# Tuning a minibinder against a hemerythrin domain-containing protein

How do you grip a surface that mixes greasy side chains, an exposed loop backbone and neighbouring opposite charges? That is the problem at this site on a hemerythrin domain-containing protein from a Gammaproteobacteria bacterium. A binder has to cover nonpolar surface without stranding polar groups away from water.

Target sequence: MSVSEFFSAQHRACDRVFEQLEEAVSRDGWPQADALYTRLCQDTLQHFSNEEEGLFPLFEEKTGMQAGPTQVMRGEHVELRELLQRMGDAIQARDRDEVLGTAETFFLFLQQHNVKEEQVLYPMADQALQGSLQELSARVPGFPSSDQA

Starting minibinder, 63 residues: MSLREALEEIVEFFPEEFRKEARKILEENKTDEELEEGFKKILDKMDEVQGEFFIEVVAEMLQ

The two are predicted to dock like this:
């Protein structure tokens, strides 16, 4: 399993949870929205941690690009975390209009963020980390330590 | 880091179909202005988000 395949799959999993959350909020389904928001946070924050603690440091080490694409992505993670927090605050308040507005902003930014990773950063990492996937596996929960063809 | 140095590093990560043209621009041009014009033409051929992100990356590398 490549870097692109593993990390893009995490993007798709987060997208599915988000879509369910948005639908639940649009119906005033607040118990479901609470559960789905908790799931979205768990998945999104674990995905960011996998990148920030595993993928990005290893990429920077192998390429020497300390102030390149990974730094741009870390900056976007800060903004996405802030939007995720605002969404949670609005859910806590049962403020449907604020949740849907914040969710729209979050998802649009997240999609642009994910496209940059999937189209540029992850292919760069696939190229740069070909001989280092076991090292990545040691840092990223669930990344395969020996990949099956 | 100079513009030339940043571009030399990033070109090896371009989609394969653009690498030969990008290396030729680096070989044939001397000034930053010439490099910017040449790379802009390559980036304009890429998918829009991809090209824009490479611009962001180069800008980050030059800081």

Every binding call here is computed from a predicted structure, and nothing is measured. Each round makes replacements in the working design, meaning the best one so far, and only improvements carry forward. Target residues are labelled as such, and all others belong to the binder.

## Round 1: E9N + V57A

Consider E9N + V57A: predicted affinity stays about level, so neither is kept. In helix 1, N9 settles against target M65, which E9 only grazes. In helix 4, the smaller A57 keeps target P69 but gives up target G68. Q50 also loses its hydrogen bond to the target Q119 backbone, so gains and losses may cancel.

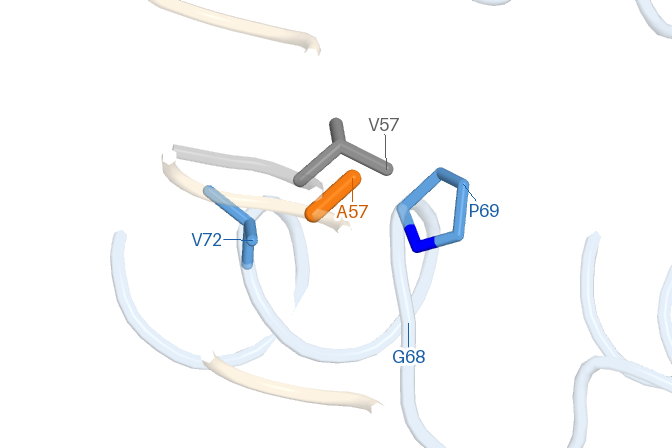
V57A beside target G68, P69 and V72, with the old side chain gray, the new one orange and target residues blue. These views use one predicted model apiece and draw its polar contacts as dashes; the text goes by what most predictions agree on, which may be fewer bonds.

## Round 2: E56K + E60V

The E56K + E60V variant is predicted to bind less tightly than the working design. E56, in helix 4, sits near target E76 but forms a salt bridge with target K116, and lysine turns that pairing into a like-charge encounter. V60 loses target G68, and M61 loses its backbone hydrogen bond to target A67. Either replacement could be responsible.

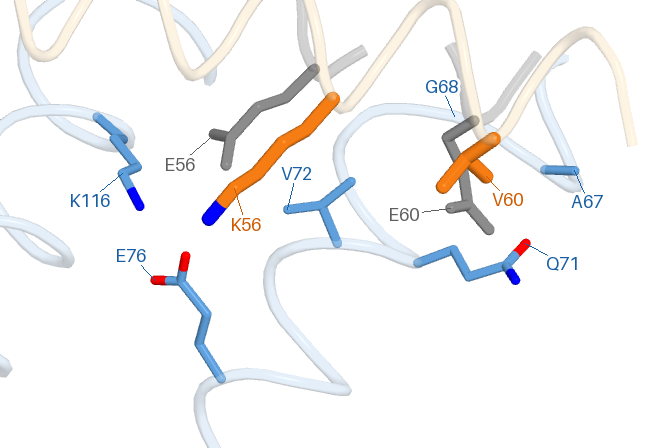
E56K + E60V among target A67, G68, Q71, V72, E76 and K116.

## Round 3: F13L + E60I

For F13L + E60I, the predicted call is much weaker binding. The variant has no reliable placement, so its contacts are unknown. Originally, F13 in helix 1 lies against target M65, M124, Q127 and A128, while E60 lies along target A67, G68, Q71 and V72. Disturbing both patches may be too much.

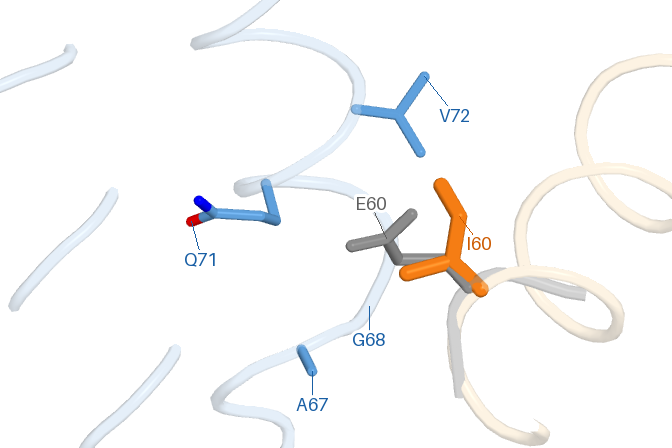
E60I laid onto the earlier pose, near target A67, G68, Q71 and V72.

## Round 4: E56N

Take E56N alone: modelled affinity falls. The short, neutral asparagine only brushes target V72 and forms no salt bridge. This suggests that attraction to target K116 is worth more than relief from the nearby negative charge of target E76.

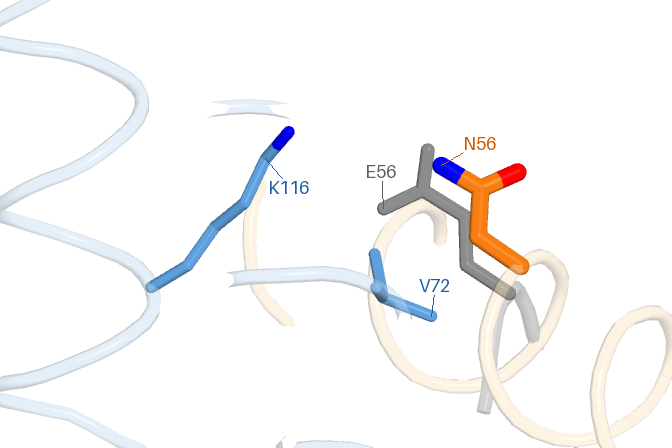
E56N with target V72 and K116.

## Round 5: F13V + E56Y

The F13V + E56Y variant is expected to bind more weakly. V13 touches target T63, M65 and M124 but no longer reaches target Q127 or A128. Y56 trades the salt bridge for contact with target V72. Both losses plausibly matter, though their shares cannot be separated.

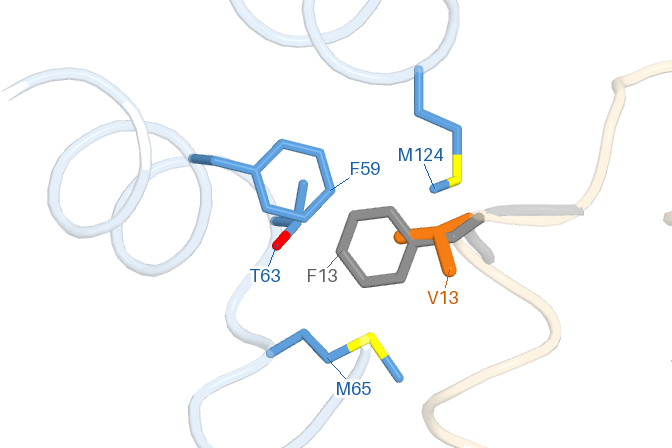
F13V with the old binder laid onto the new pose, near target F59, T63, M65 and M124.

## Round 6: I10L

With I10L, the prediction is stronger binding, and this becomes the working design. I10, in helix 1, only skims target M65 and M124, whereas L10 rests against target M65. Leucine has the same volume but branches farther from the backbone, which probably fits the methionine better. It also tends to suit helices.

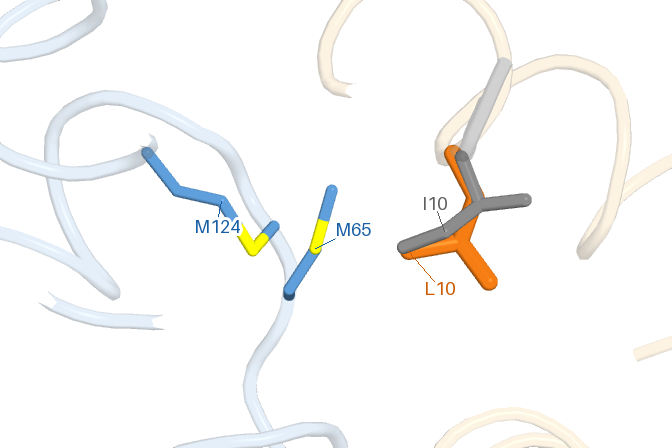
I10L beside target M65 and M124.

## Round 7: V57S + E60A

Consider V57S + E60A: computed affinity hardly moves, and the working design stands. S57 keeps only target P69, and A60 keeps only target G68, releasing target Q71 and V72. New contacts from E56 to target V72 and from M61 to target M65 may compensate.

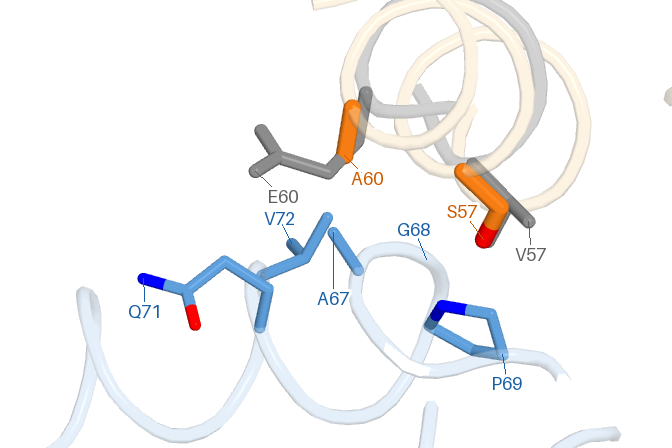
V57S + E60A along target A67, G68, P69, Q71 and V72.

## Round 8: V49S + F54Y

The V49S + F54Y variant is predicted to bind about as tightly as the working design and is not adopted. In helix 4, position 49 exchanges packing against target V115 and K116 for a hydrogen bond to target Q119, perhaps an even trade. Y54 meets target V120 just as phenylalanine does.

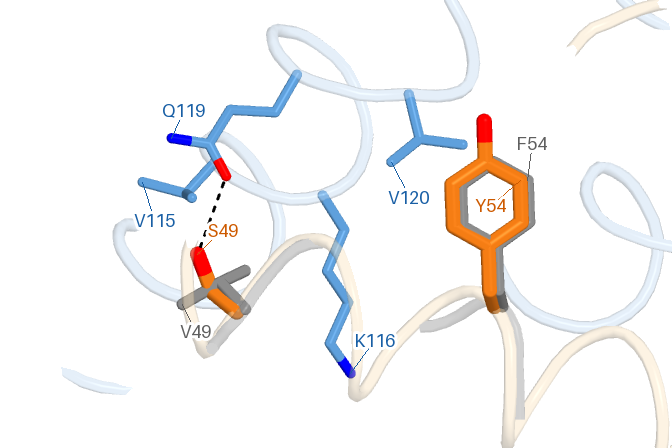
V49S + F54Y with target V115, K116, Q119 and V120.

## Round 9: F53H

For F53H, the predicted call is a large loss of binding, with no dependable bound arrangement. F53, in helix 4, nestles among target P69, V72, M73, K116 and V120. Histidine is smaller and more polar, so it likely fills this mostly nonpolar pocket poorly and costs more to pull from water.

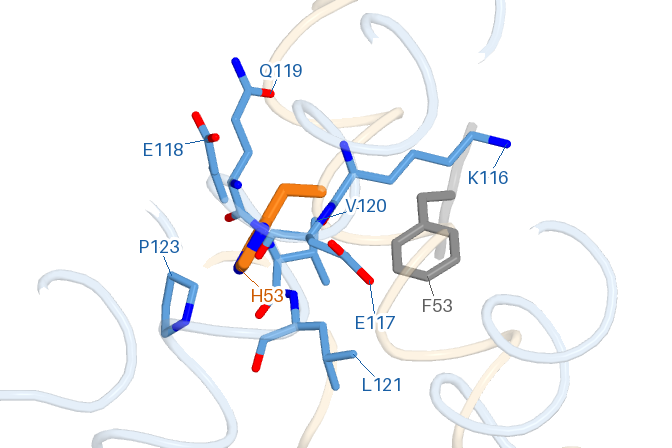
F53H laid onto the earlier pose, near target K116, Q119, V120 and L121.

## Round 10: E9K + V57S

Take E9K + V57S: modelled affinity rises, and both join L10 in the working design. K9 lies against target G64 and M65, giving more loop contact than glutamate does. S57 drops target G68, while F13 gains target T63 and F53 gains target L121. Better packing may outweigh the hydrogen bonds lost from R19 and Q50, but neither replacement is tested alone.

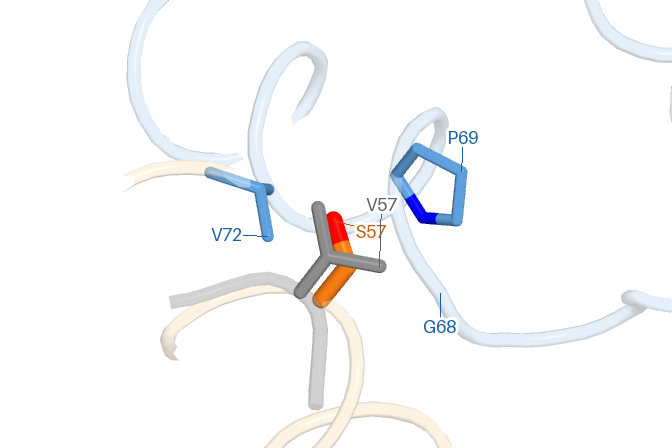
V57S beside target G68, P69 and V72.

## Round 11: A6D + L62A

The A6D + L62A variant is expected to bind more tightly, so both carry forward. In helix 1, A6 has no lasting contact and D6 just grazes the target loop from G64 to A67. Position 62, in helix 4, has no stable contact either way. Elsewhere, M1 gains target G64, V49 gains target Q119 and S57 gains target G68. A subtle reseating is possible, but the contacts leave the cause unclear.

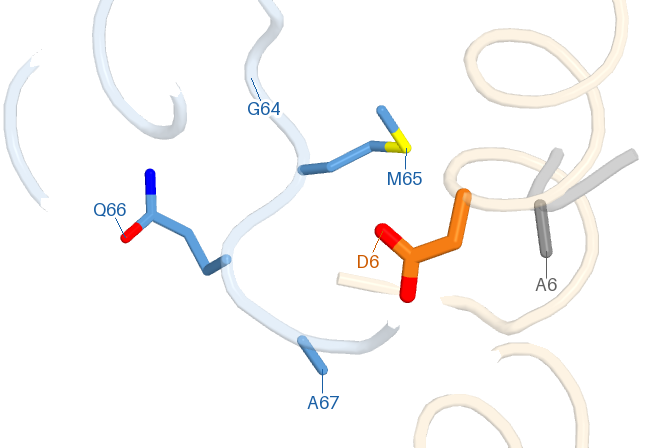
A6D near target G64, M65, Q66 and A67.

## Round 12: V49I + F53I

With V49I + F53I, the prediction is far weaker binding, and the complex cannot be modelled with confidence. Isoleucine at 53 is hydrophobic but lacks the broad ring, which may underfill the pocket. Extra bulk at 49, beside target V115, K116 and Q119, could also contribute.

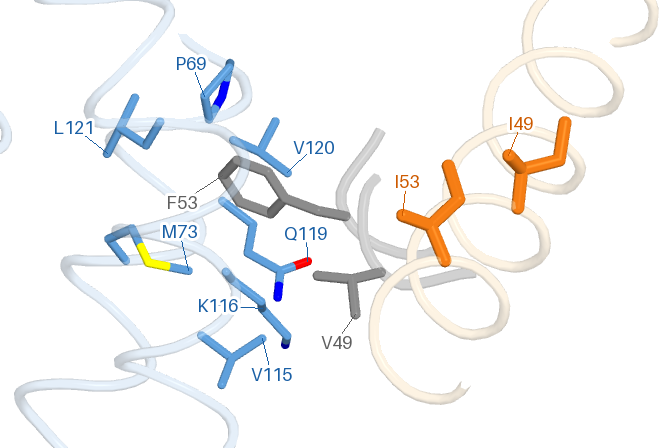
V49I + F53I laid onto the earlier pose, among target P69, M73, V115, K116, Q119, V120 and L121.

## Round 13: L10Y

Consider L10Y: computed affinity drops. Tyrosine keeps target M65 and adds target P69 and M124, but F54 loses its hold on target V120 and M124. The larger ring seems to gain its contacts at the expense of F54.

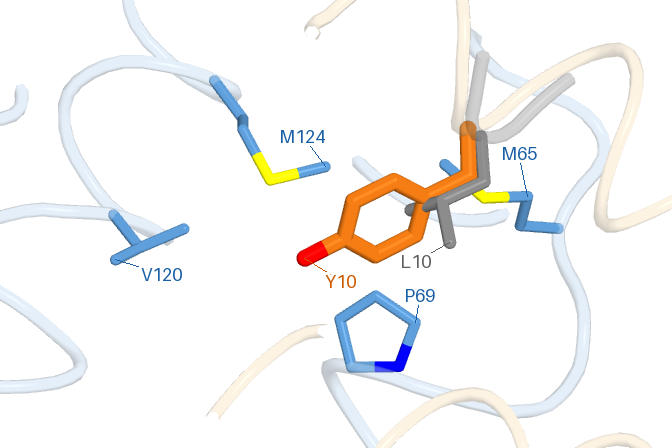
L10Y with target M65, P69, V120 and M124.

## Round 14: F53K

The F53K variant is predicted to bind far less tightly, with no trustworthy placement. Keeping the old arrangement would put a positive charge in a greasy pocket next to target K116. As with histidine, losing a large nonpolar ring is a likely problem.

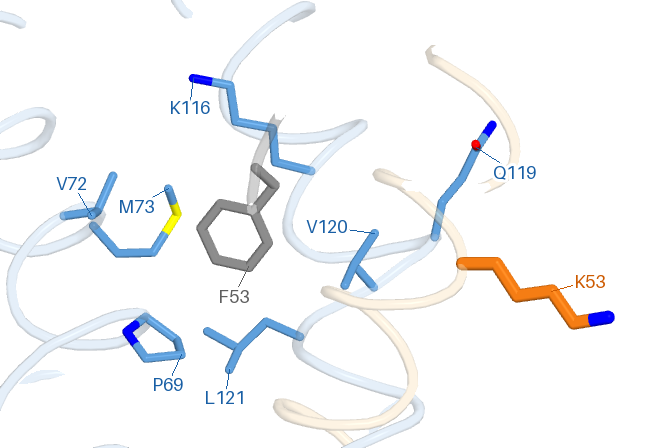
F53K laid onto the earlier pose, among target P69, V72, M73, K116, V120 and L121.

## Round 15: I25V + L43A

For I25V + L43A, the predicted call is essentially unchanged binding, and neither is kept. These positions, in helices 2 and 3, make no persistent target contact before or after, which probably explains the tolerance.

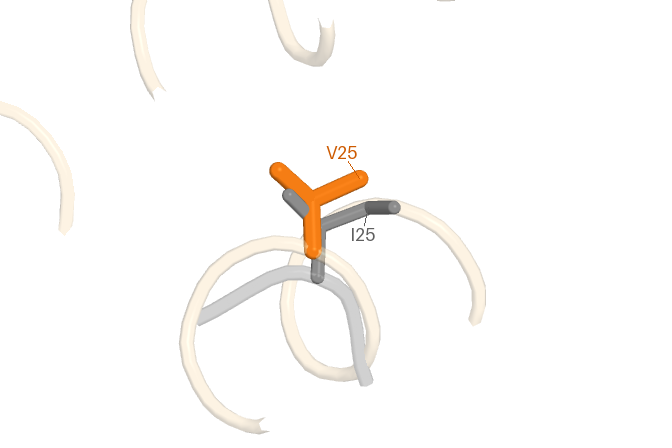
I25V, with no target residue close enough to draw.

## Round 16: F54W

Take F54W: modelled affinity falls sharply, and the binder sits differently. F54 rests on target V120 and M124, whereas W54 meets target P69. Since tyrosine is tolerated in round 8, the likely obstacle is the width of tryptophan's fused rings.

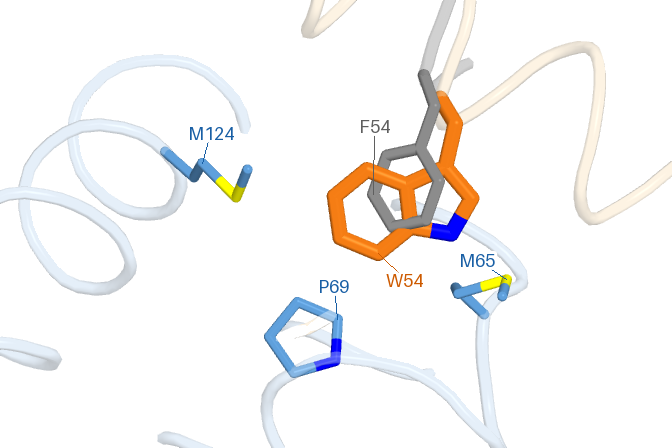
F54W with the old binder laid onto the new pose, near target M65, P69 and M124.

## Round 17: E12D + D47E

The E12D + D47E variant is expected to bind much more weakly. In helix 1, position 12 goes from grazing target Q127 to grazing target K116, and loop position 47 loses its faint touch on target Q119. M1 releases target G64, and V49 releases target Q119. Both replacements conserve charge, and these modest contact changes do not explain so large a drop.

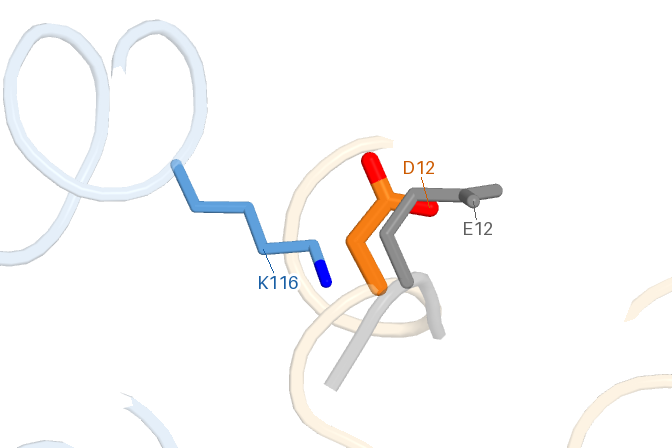
E12D with the old binder laid onto the new pose, near target K116.

## What this target wants

The best design carries A6D + E9K + I10L + V57S + L62A. Its interface is modelled with confidence, and it is predicted to bind far better than the start.

Final sequence: MSLREDLEKLVEFFPEEFRKEARKILEENKTDEELEEGFKKILDKMDEVQGEFFIESVAEMAQ

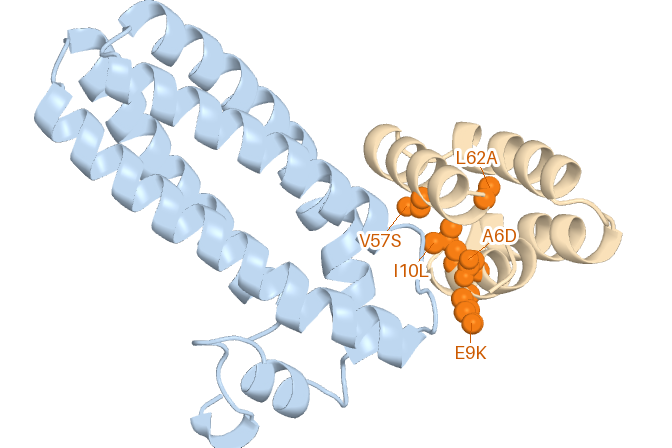
The whole final complex, with the target pale blue, the binder pale orange and side chains that differ from the start as orange spheres.

The predictions favor an aromatic centre of the right size. F53 fills the pocket formed by target P69, V72, M73, K116, V120 and L121, and F54 covers target V120 and M124. F13 spans target M65 and M124, although its replacements are only tested in pairs. They also favor leucine at 10 against target M65 and glutamate at 56 paired with target K116.

The edges look more forgiving. K9 with S57, and D6 with A62, improve predicted binding as pairs, while serine at 49 and alanine at 60 are tolerated in the combinations tried. The predictions argue against polar or charged residues at 53, tryptophan at 54, tyrosine at 10 and removing the acid at 56. With less certainty, they also argue against swapping the rings at 13 or 53 for smaller aliphatic side chains.